User: The target is a cytotoxic translational repressor from a Cerasicoccus toxin-antitoxin system. How does the starting design, an 82-residue minibinder, sit on it?

Target: MFEVTFSDQSMAMLNRLDITVQMPIIERFSGLTNQDLKTGADELGKFERGGKTYYRLRAGDFRIYFEIFSDNRLFSHYILHKHTMADFIFRFKLPYREETLVEQNQSFWQYVESLARQPQTDRLPDEHQDPNGHV

Starting design: SLADRYGYTVRQYALDPDNPSVRLYLGVERTPGSEEVKVYGYEYDPKKKEVLSSVTFTVRAKDVNEEKLLAEIRRRLEELRQ

Computed backbone of the complex, before any changes:
């Protein structure tokens, strides 16, 4: 059973989601086992970037990009909607659509970083238009 | 420790022996520059895909203790069922 932790971008994404959408994401992520990480599941892939191993978990319409911090702790770098990659493919006119190939494209991650730096909603004292199920 | 880092940390617990698929999700958010910690408790059933109940409250960082937080969450959730 994993303790899960979240980057600022991941928290911001969760904060925009209704609790009924947020909880399945958290449940699927925290419910990963060491066996899942060793063998991989259909919804779990991994890739190398900058000499580090990253994982991608598909949770419905969302993709959690994470690394393993310890035997019982995971850290989510990004939670992206599936449309983020689709938008990148369209805007940059990529000749391929395969998720694993796009994840190896450095321009994709630069695009994702540029989105993360855009203001979405300034953090409020735990009350926002979205429910308190995220921070 | 639940409050040993800034950001949002979530742990899950099986606290309902009558419905073992239902889990309590304990979330703790610690913000730099604040002595207060936001605590979130969600009872979630993954088989039904339902949030059964939720509570949110604030404690001081020095008062973060897993057992006490779980007890407070259970107390608040029970109040909601009355």

Reply: All structures and binding outcomes here are computed predictions, not laboratory measurements. The binder's first strand pairs with a target strand, with backbone hydrogen bonds from Tyr8 to target Phe6 and from Val10 to target Val4. Its Tyr25, Tyr42, Tyr44 and Val51 cover a target helix around Met23. Binder Asp4 and Arg11 form salt bridges with target Arg73 and Glu3, respectively.

User: What happens with valine in place of both Thr9 and Arg74 in the binder?

Reply: This mutant is a far poorer predicted binder than the start. Val9 still lies against target Glu3 and Thr5, and helix position 74 has no steady target contact either way. Yet the binder shifts, losing Asp4's salt bridge and Tyr25's contact with target Ile26. This pairing cannot show which change is responsible.

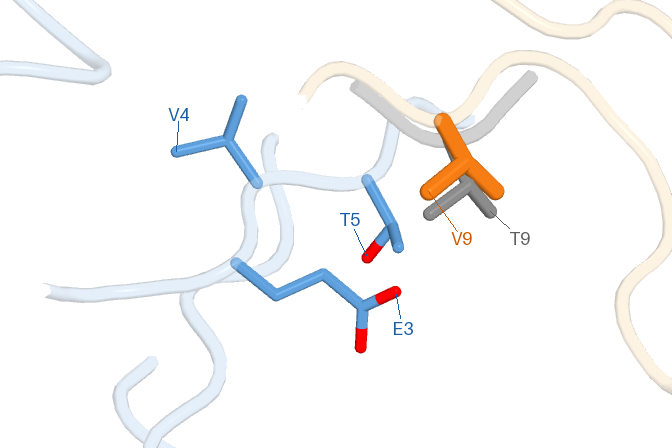
Valine in place of Thr9 near target Glu3, Val4 and Thr5, with the old side chain gray, the new one orange and target residues blue. In every panel, a dashed line is a polar contact in that particular model; the text follows the consensus of the predictions, so the two can differ.

User: And proline in place of Arg5, with arginine in place of Tyr40?

Reply: The mutant is a better predicted binder and becomes the running best. Loop residue Arg5 touches target Phe69 but sits near the like-charged target Arg73; proline makes no steady contact and may relieve that repulsion. Arg40, on the third strand, grazes target Met11 and Asn15, and binder Lys49 now meets target Asn132. Either change could account for the gain.

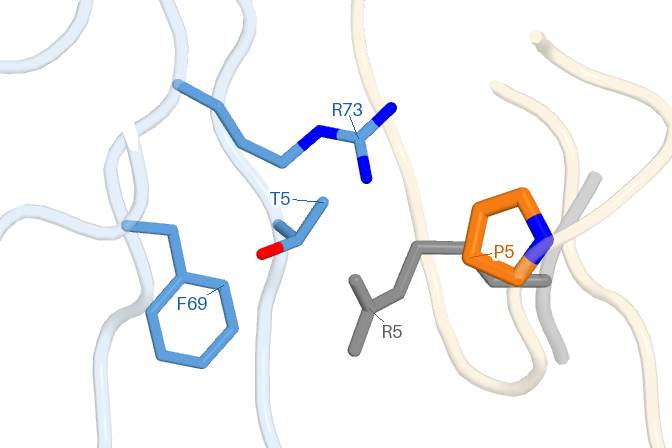
Proline in place of Arg5, with target Thr5, Phe69 and Arg73.

User: What about methionine in place of Tyr8 and tryptophan in place of Tyr42?

Reply: Expect a weaker binder than the running best. Met8 keeps the backbone bond and the packing against target Phe6 and Met11, while Trp42 still covers target Ile19 and Met23. The contacts leave the decline unexplained.

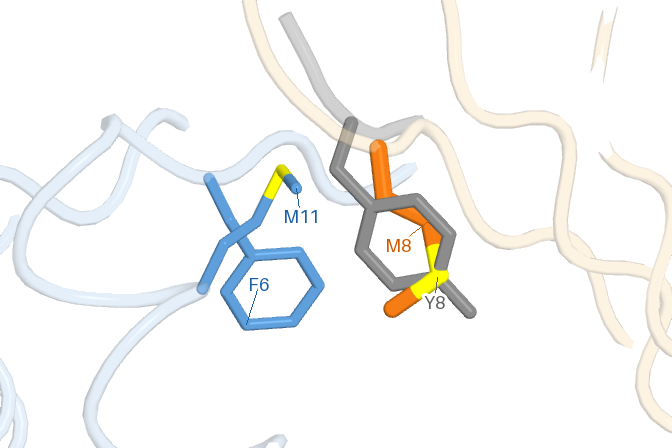
Methionine in place of Tyr8, beside target Phe6 and Met11.

User: How about arginine in place of Tyr25 and isoleucine in place of Lys49?

Reply: Predicted binding is far poorer, and the mutant finds no reliable position on the target. In the running best, Tyr25 on the second strand spans target Met23, Ile26 and Glu27. A flexible, charged chain plausibly suits that largely greasy patch less than a ring, though the change on the fourth strand may contribute.

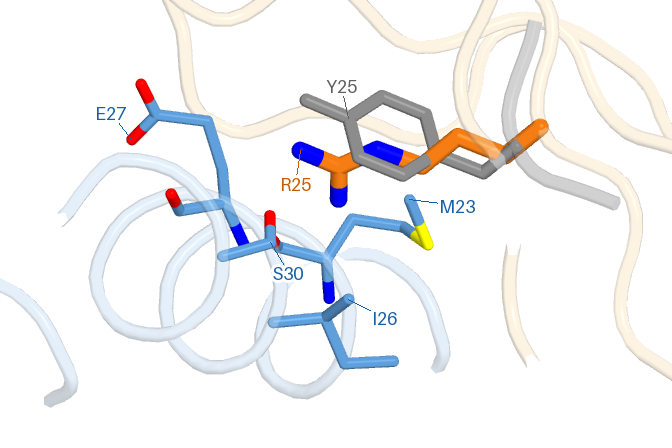
Arginine in place of Tyr25, laid onto the earlier pose near target Met23, Ile26, Glu27 and Ser30.

User: Suppose we put alanine in place of Gln12 and serine in place of Pro46?

Reply: This is expected to be a stronger binder, so both changes join the running best. Ala12, on the first strand, gives up glutamine's hydrogen bonds to target Ser30 and only brushes target Met1. Loop residue Ser46 keeps proline's contact with target Glu27, and binder Val10 gains packing against target Ile26. The sheet may settle more comfortably, though neither change is tested alone.

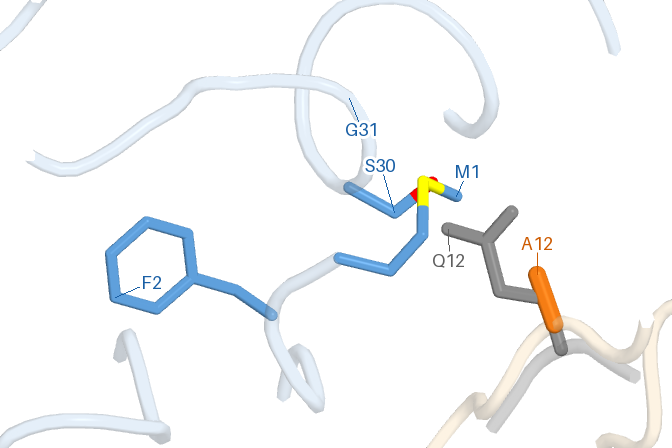
Alanine in place of Gln12, with target Met1, Phe2, Ser30 and Gly31.

User: What does valine in place of Thr9 do by itself?

Reply: It makes a poorer predicted binder than the running best. Both side chains touch target Glu3 and Thr5. Since valine is nearly threonine's shape, the likely explanation is that a hydroxyl suits these polar neighbors better than a methyl.

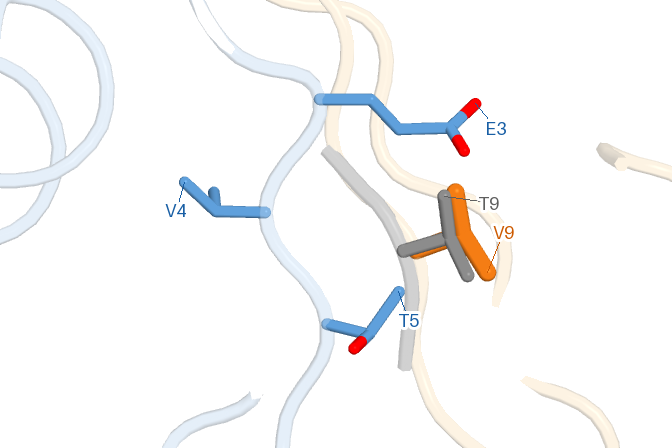
Valine in place of Thr9, opposite target Glu3, Val4 and Thr5.

User: And asparagine in place of Tyr42?

Reply: That single change yields a better predicted binder and the new running best. On the third strand, tyrosine contacts target Ile19 and Met23, whereas asparagine touches only Met23. Losing a contact does not explain the gain, but a smaller residue may sit more easily against the helix.

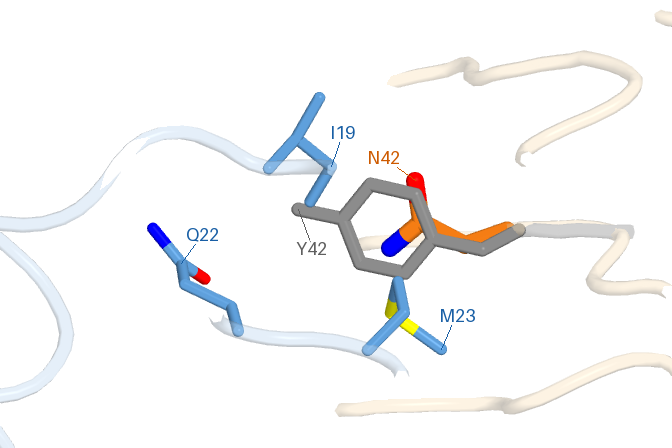
Asparagine in place of Tyr42, near target Ile19, Gln22 and Met23.

User: What about aspartate in place of Ser54?

Reply: Predicted binding is about the same, so the running best stands. Either residue only skims target Ile19 from the fourth strand. Binder Arg40 gains a hydrogen bond to target Gln22, without evident benefit.

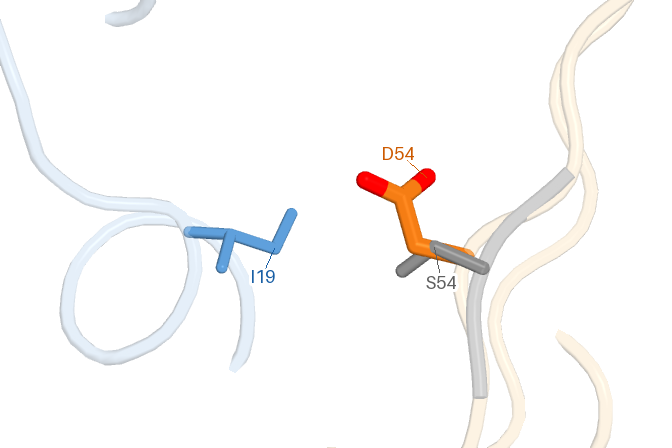
Aspartate in place of Ser54, beside target Ile19.

User: How does leucine in place of Ser1 fare?

Reply: It is a comparable predicted binder and is not kept. At the chain's tip, serine grazes target Glu3 and Arg73. Leucine makes a backbone hydrogen bond to that glutamate, while binder Arg11 stops packing against it, perhaps an even trade.

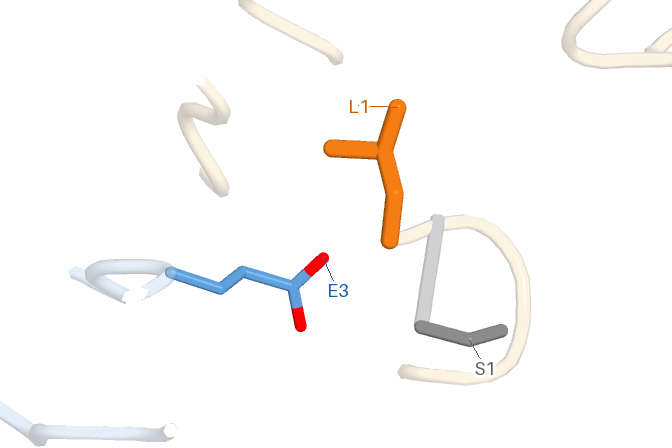
Leucine in place of Ser1, next to target Glu3.

User: And valine in place of Leu2, with phenylalanine in place of Tyr25?

Reply: The mutant is expected to bind about as well as the running best, which stays. Loop residue Val2 brushes target Phe69, where leucine has no steady contact. Phe25 retains target Met23, Ile26 and Glu27 and adds Met1, suggesting that the ring matters more than the hydroxyl.

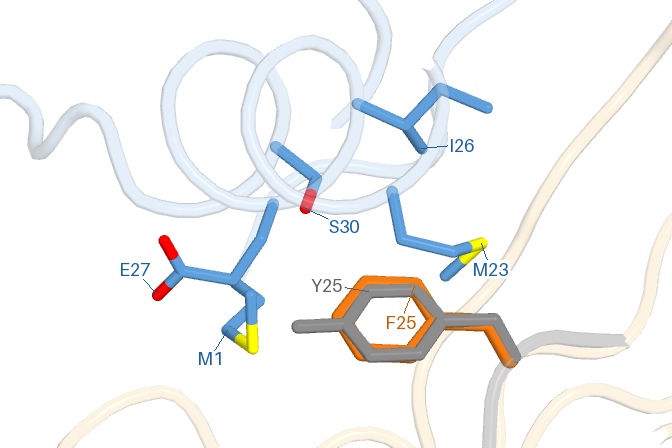
Phenylalanine in place of Tyr25, among target Met1, Met23, Ile26, Glu27 and Ser30.

User: What comes of arginine in place of Lys49?

Reply: Predicted binding hardly moves, and lysine stays. Arginine keeps both the positive charge and the contact with target Asn132. It also comes near the like-charged target Arg28, at no clear cost.

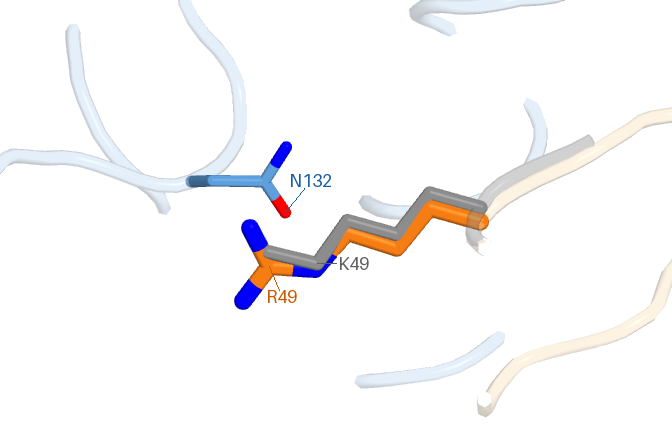
Arginine in place of Lys49, by target Asn132.

User: What about methionine in place of Asn42 and histidine in place of Tyr44?

Reply: Together they give a far poorer predicted binder. Met42 still touches target Met23, but where third-strand Tyr44 covers target Met23, Pro24 and Glu27, histidine keeps only Glu27. The binder moves, losing Tyr8's backbone bond and Thr9's contacts. A smaller, more polar ring may anchor the helix less well, though methionine could share the blame.

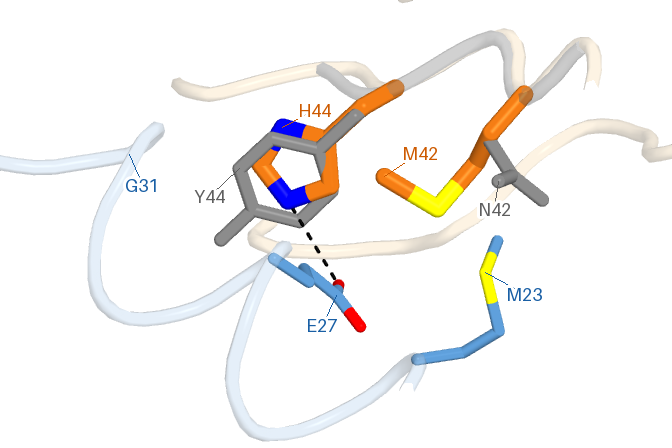
Histidine in place of Tyr44 and methionine in place of Asn42, with the old binder laid onto the new pose near target Met23, Glu27 and Gly31.

User: And glutamine in place of Asp4, with aspartate in place of Tyr8?

Reply: This is expected to be a much weaker binder. Neutral Gln4 loses the loop's salt bridge to target Arg73. Asp8 retains the backbone bond and touches target Met11, but no longer packs against target Phe6. Losing the charge pair and putting an acid beside greasy residues could both hurt.

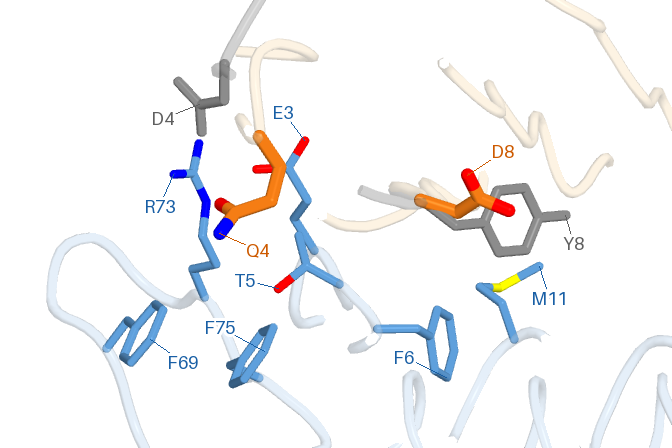
Aspartate in place of Tyr8 and glutamine in place of Asp4, with target residues including Phe6, Met11 and Arg73.

User: How about valine in place of Tyr25 and aspartate in place of Tyr44?

Reply: The result is a far poorer predicted binder, with no dependable docking position. Both rings that cover target Met23 and Glu27 are gone. Valine is probably too short to substitute, and aspartate may repel the glutamate.

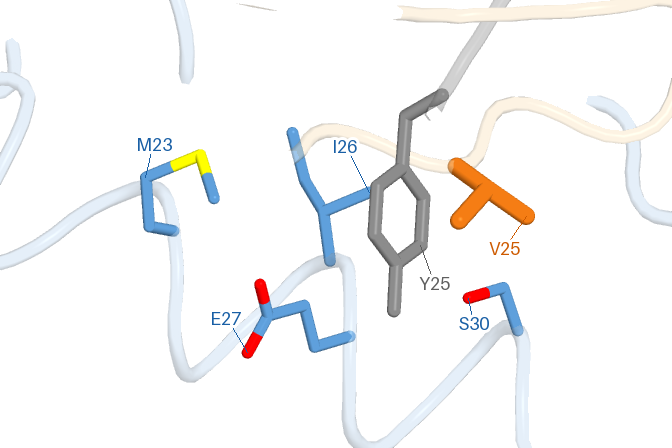
Valine in place of Tyr25, with target Met23, Ile26, Glu27 and Ser30.

User: What happens with phenylalanine in place of Arg23 and valine in place of Tyr44?

Reply: Expect a much weaker binder than the running best. On the second strand, Phe23 loses arginine's contact with target Met1. Val44 leaves tyrosine's patch and merely grazes target Thr20. The binder shifts and again loses Tyr8's backbone bond and Thr9's contacts, hinting that helix packing helps hold the strands together.

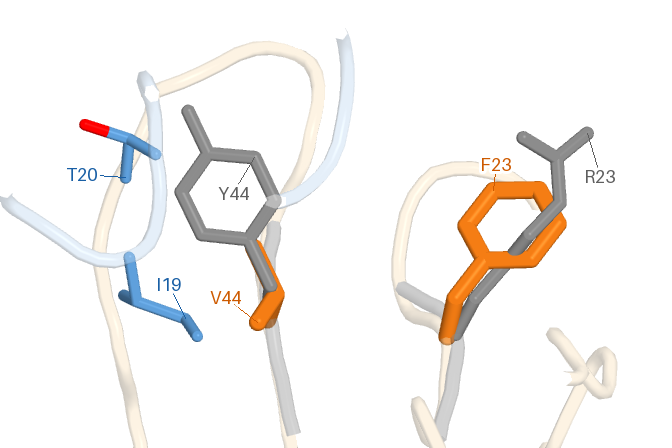
Valine in place of Tyr44 and phenylalanine in place of Arg23, with the old binder laid onto the new pose near target Ile19 and Thr20.

User: And valine in place of Ala12, with histidine in place of Tyr44?

Reply: This mutant is a poorer predicted binder. Val12 packs more fully against target Met1, but binder Val10 loses target Ile26. His44 holds target Met23 and Pro24 while losing Glu27, which now hydrogen-bonds to binder Ser46. Extra bulk at 12 or the smaller ring at 44 could be responsible.

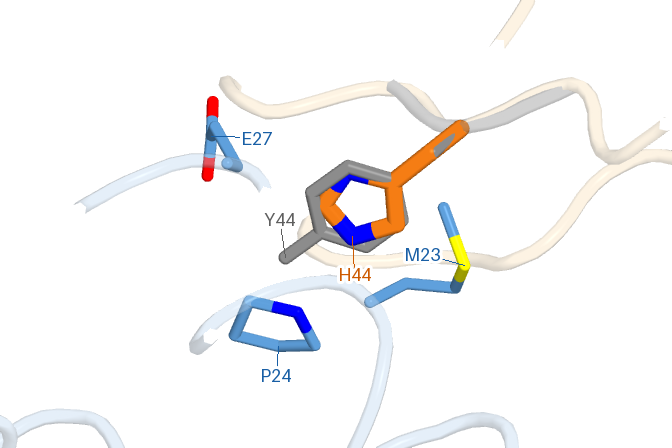
Histidine in place of Tyr44, facing target Met23, Pro24 and Glu27.

User: What about glutamine in place of Arg11 and lysine in place of Tyr25?

Reply: Predicted binding is far weaker, and no trustworthy arrangement emerges. Glutamine lacks the charge for the first strand's salt bridge to target Glu3, and lysine lacks a flat face for target Met23 and Ile26. Their separate costs are unknown.

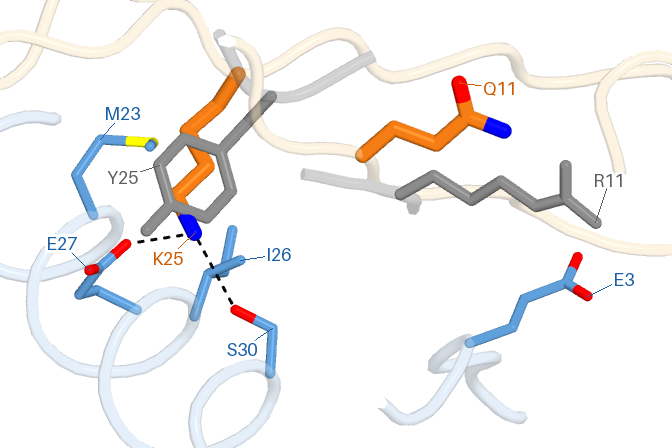
Lysine in place of Tyr25 and glutamine in place of Arg11, with target Glu3, Met23, Ile26, Glu27 and Ser30.

User: How does phenylalanine in place of Lys49 fare?

Reply: It is an equivalent predicted binder and is not carried forward. The ring touches target Asn132 as lysine does, so positive charge seems unnecessary here.

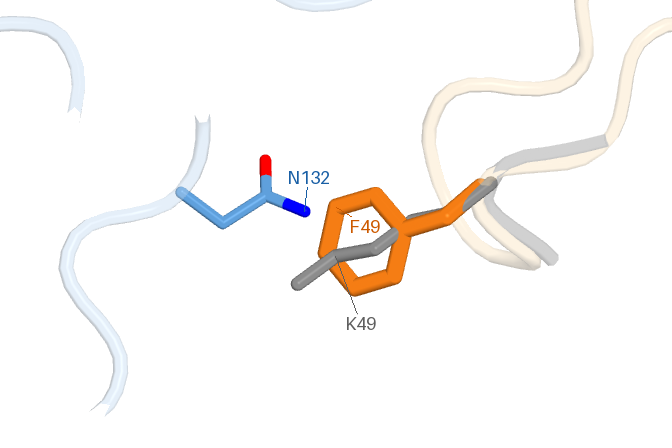
Phenylalanine in place of Lys49, by target Asn132.

User: And leucine in place of Ala12, with histidine in place of Glu29?

Reply: The mutant is expected to be a far weaker binder. Leu12 presses on target Ser30 instead of brushing Met1, and binder Arg23 loses that methionine too. His29, on the second strand, drops glutamate's light contact with target Met11. Crowding at 12 is plausible but unproven.

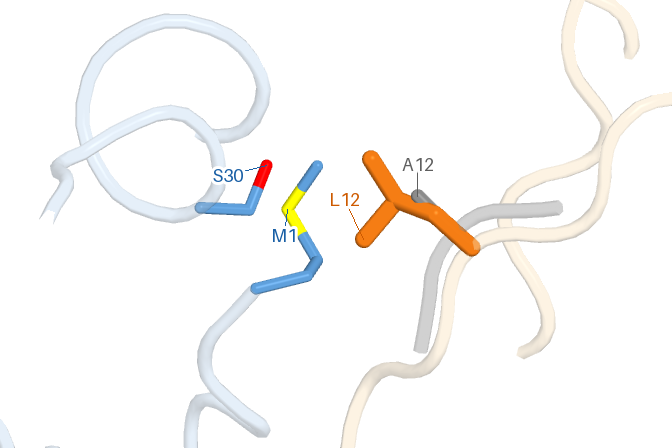
Leucine in place of Ala12, near target Met1 and Ser30.

User: Which design is best overall?

Reply: The one with proline in place of Arg5, alanine in place of Gln12, arginine in place of Tyr40, asparagine in place of Tyr42 and serine in place of Pro46. It is a far better predicted binder than the start, with a confidently modelled interface.

Final design: SLADPYGYTVRAYALDPDNPSVRLYLGVERTPGSEEVKVRGNEYDSKKKEVLSSVTFTVRAKDVNEEKLLAEIRRRLEELRQ

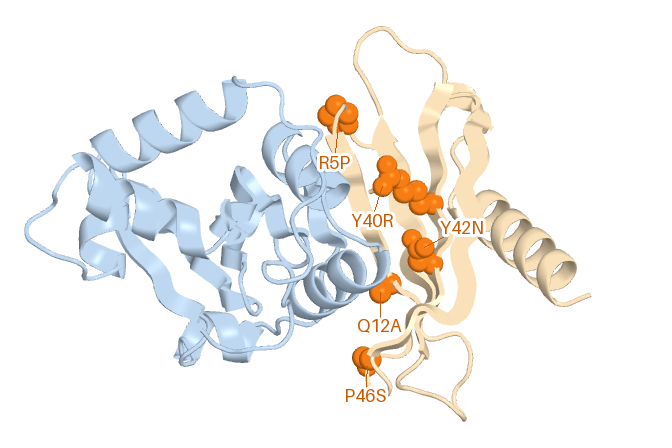
The final complex, with the target pale blue, the binder pale orange and side chains that differ from the start as orange spheres.

User: So what does this target want from a binder?

Reply: The predictions favor a paired strand beside a well-covered helix. On the binder's strand, that means tyrosine at 8 against target Phe6 and Met11, polar threonine at 9, and greasy valine at 10 against target Phe6 and Ile26. Binder Asp4 and Arg11 supply opposite charges for target Arg73 and Glu3.

Over the helix, from target Met23 to Glu27, they favor tyrosine or phenylalanine at binder position 25, tyrosine at 44 and small asparagine at 42, with Val51 alongside. Binder positions 1, 49 and 54 appear more tolerant.

They disfavor valine at 9. Less certainly, since these changes come in pairs, they argue against losing the rings at 8, 25 or 44, removing the salt bridges, putting bulk at 12 or placing positive charge near target Arg73.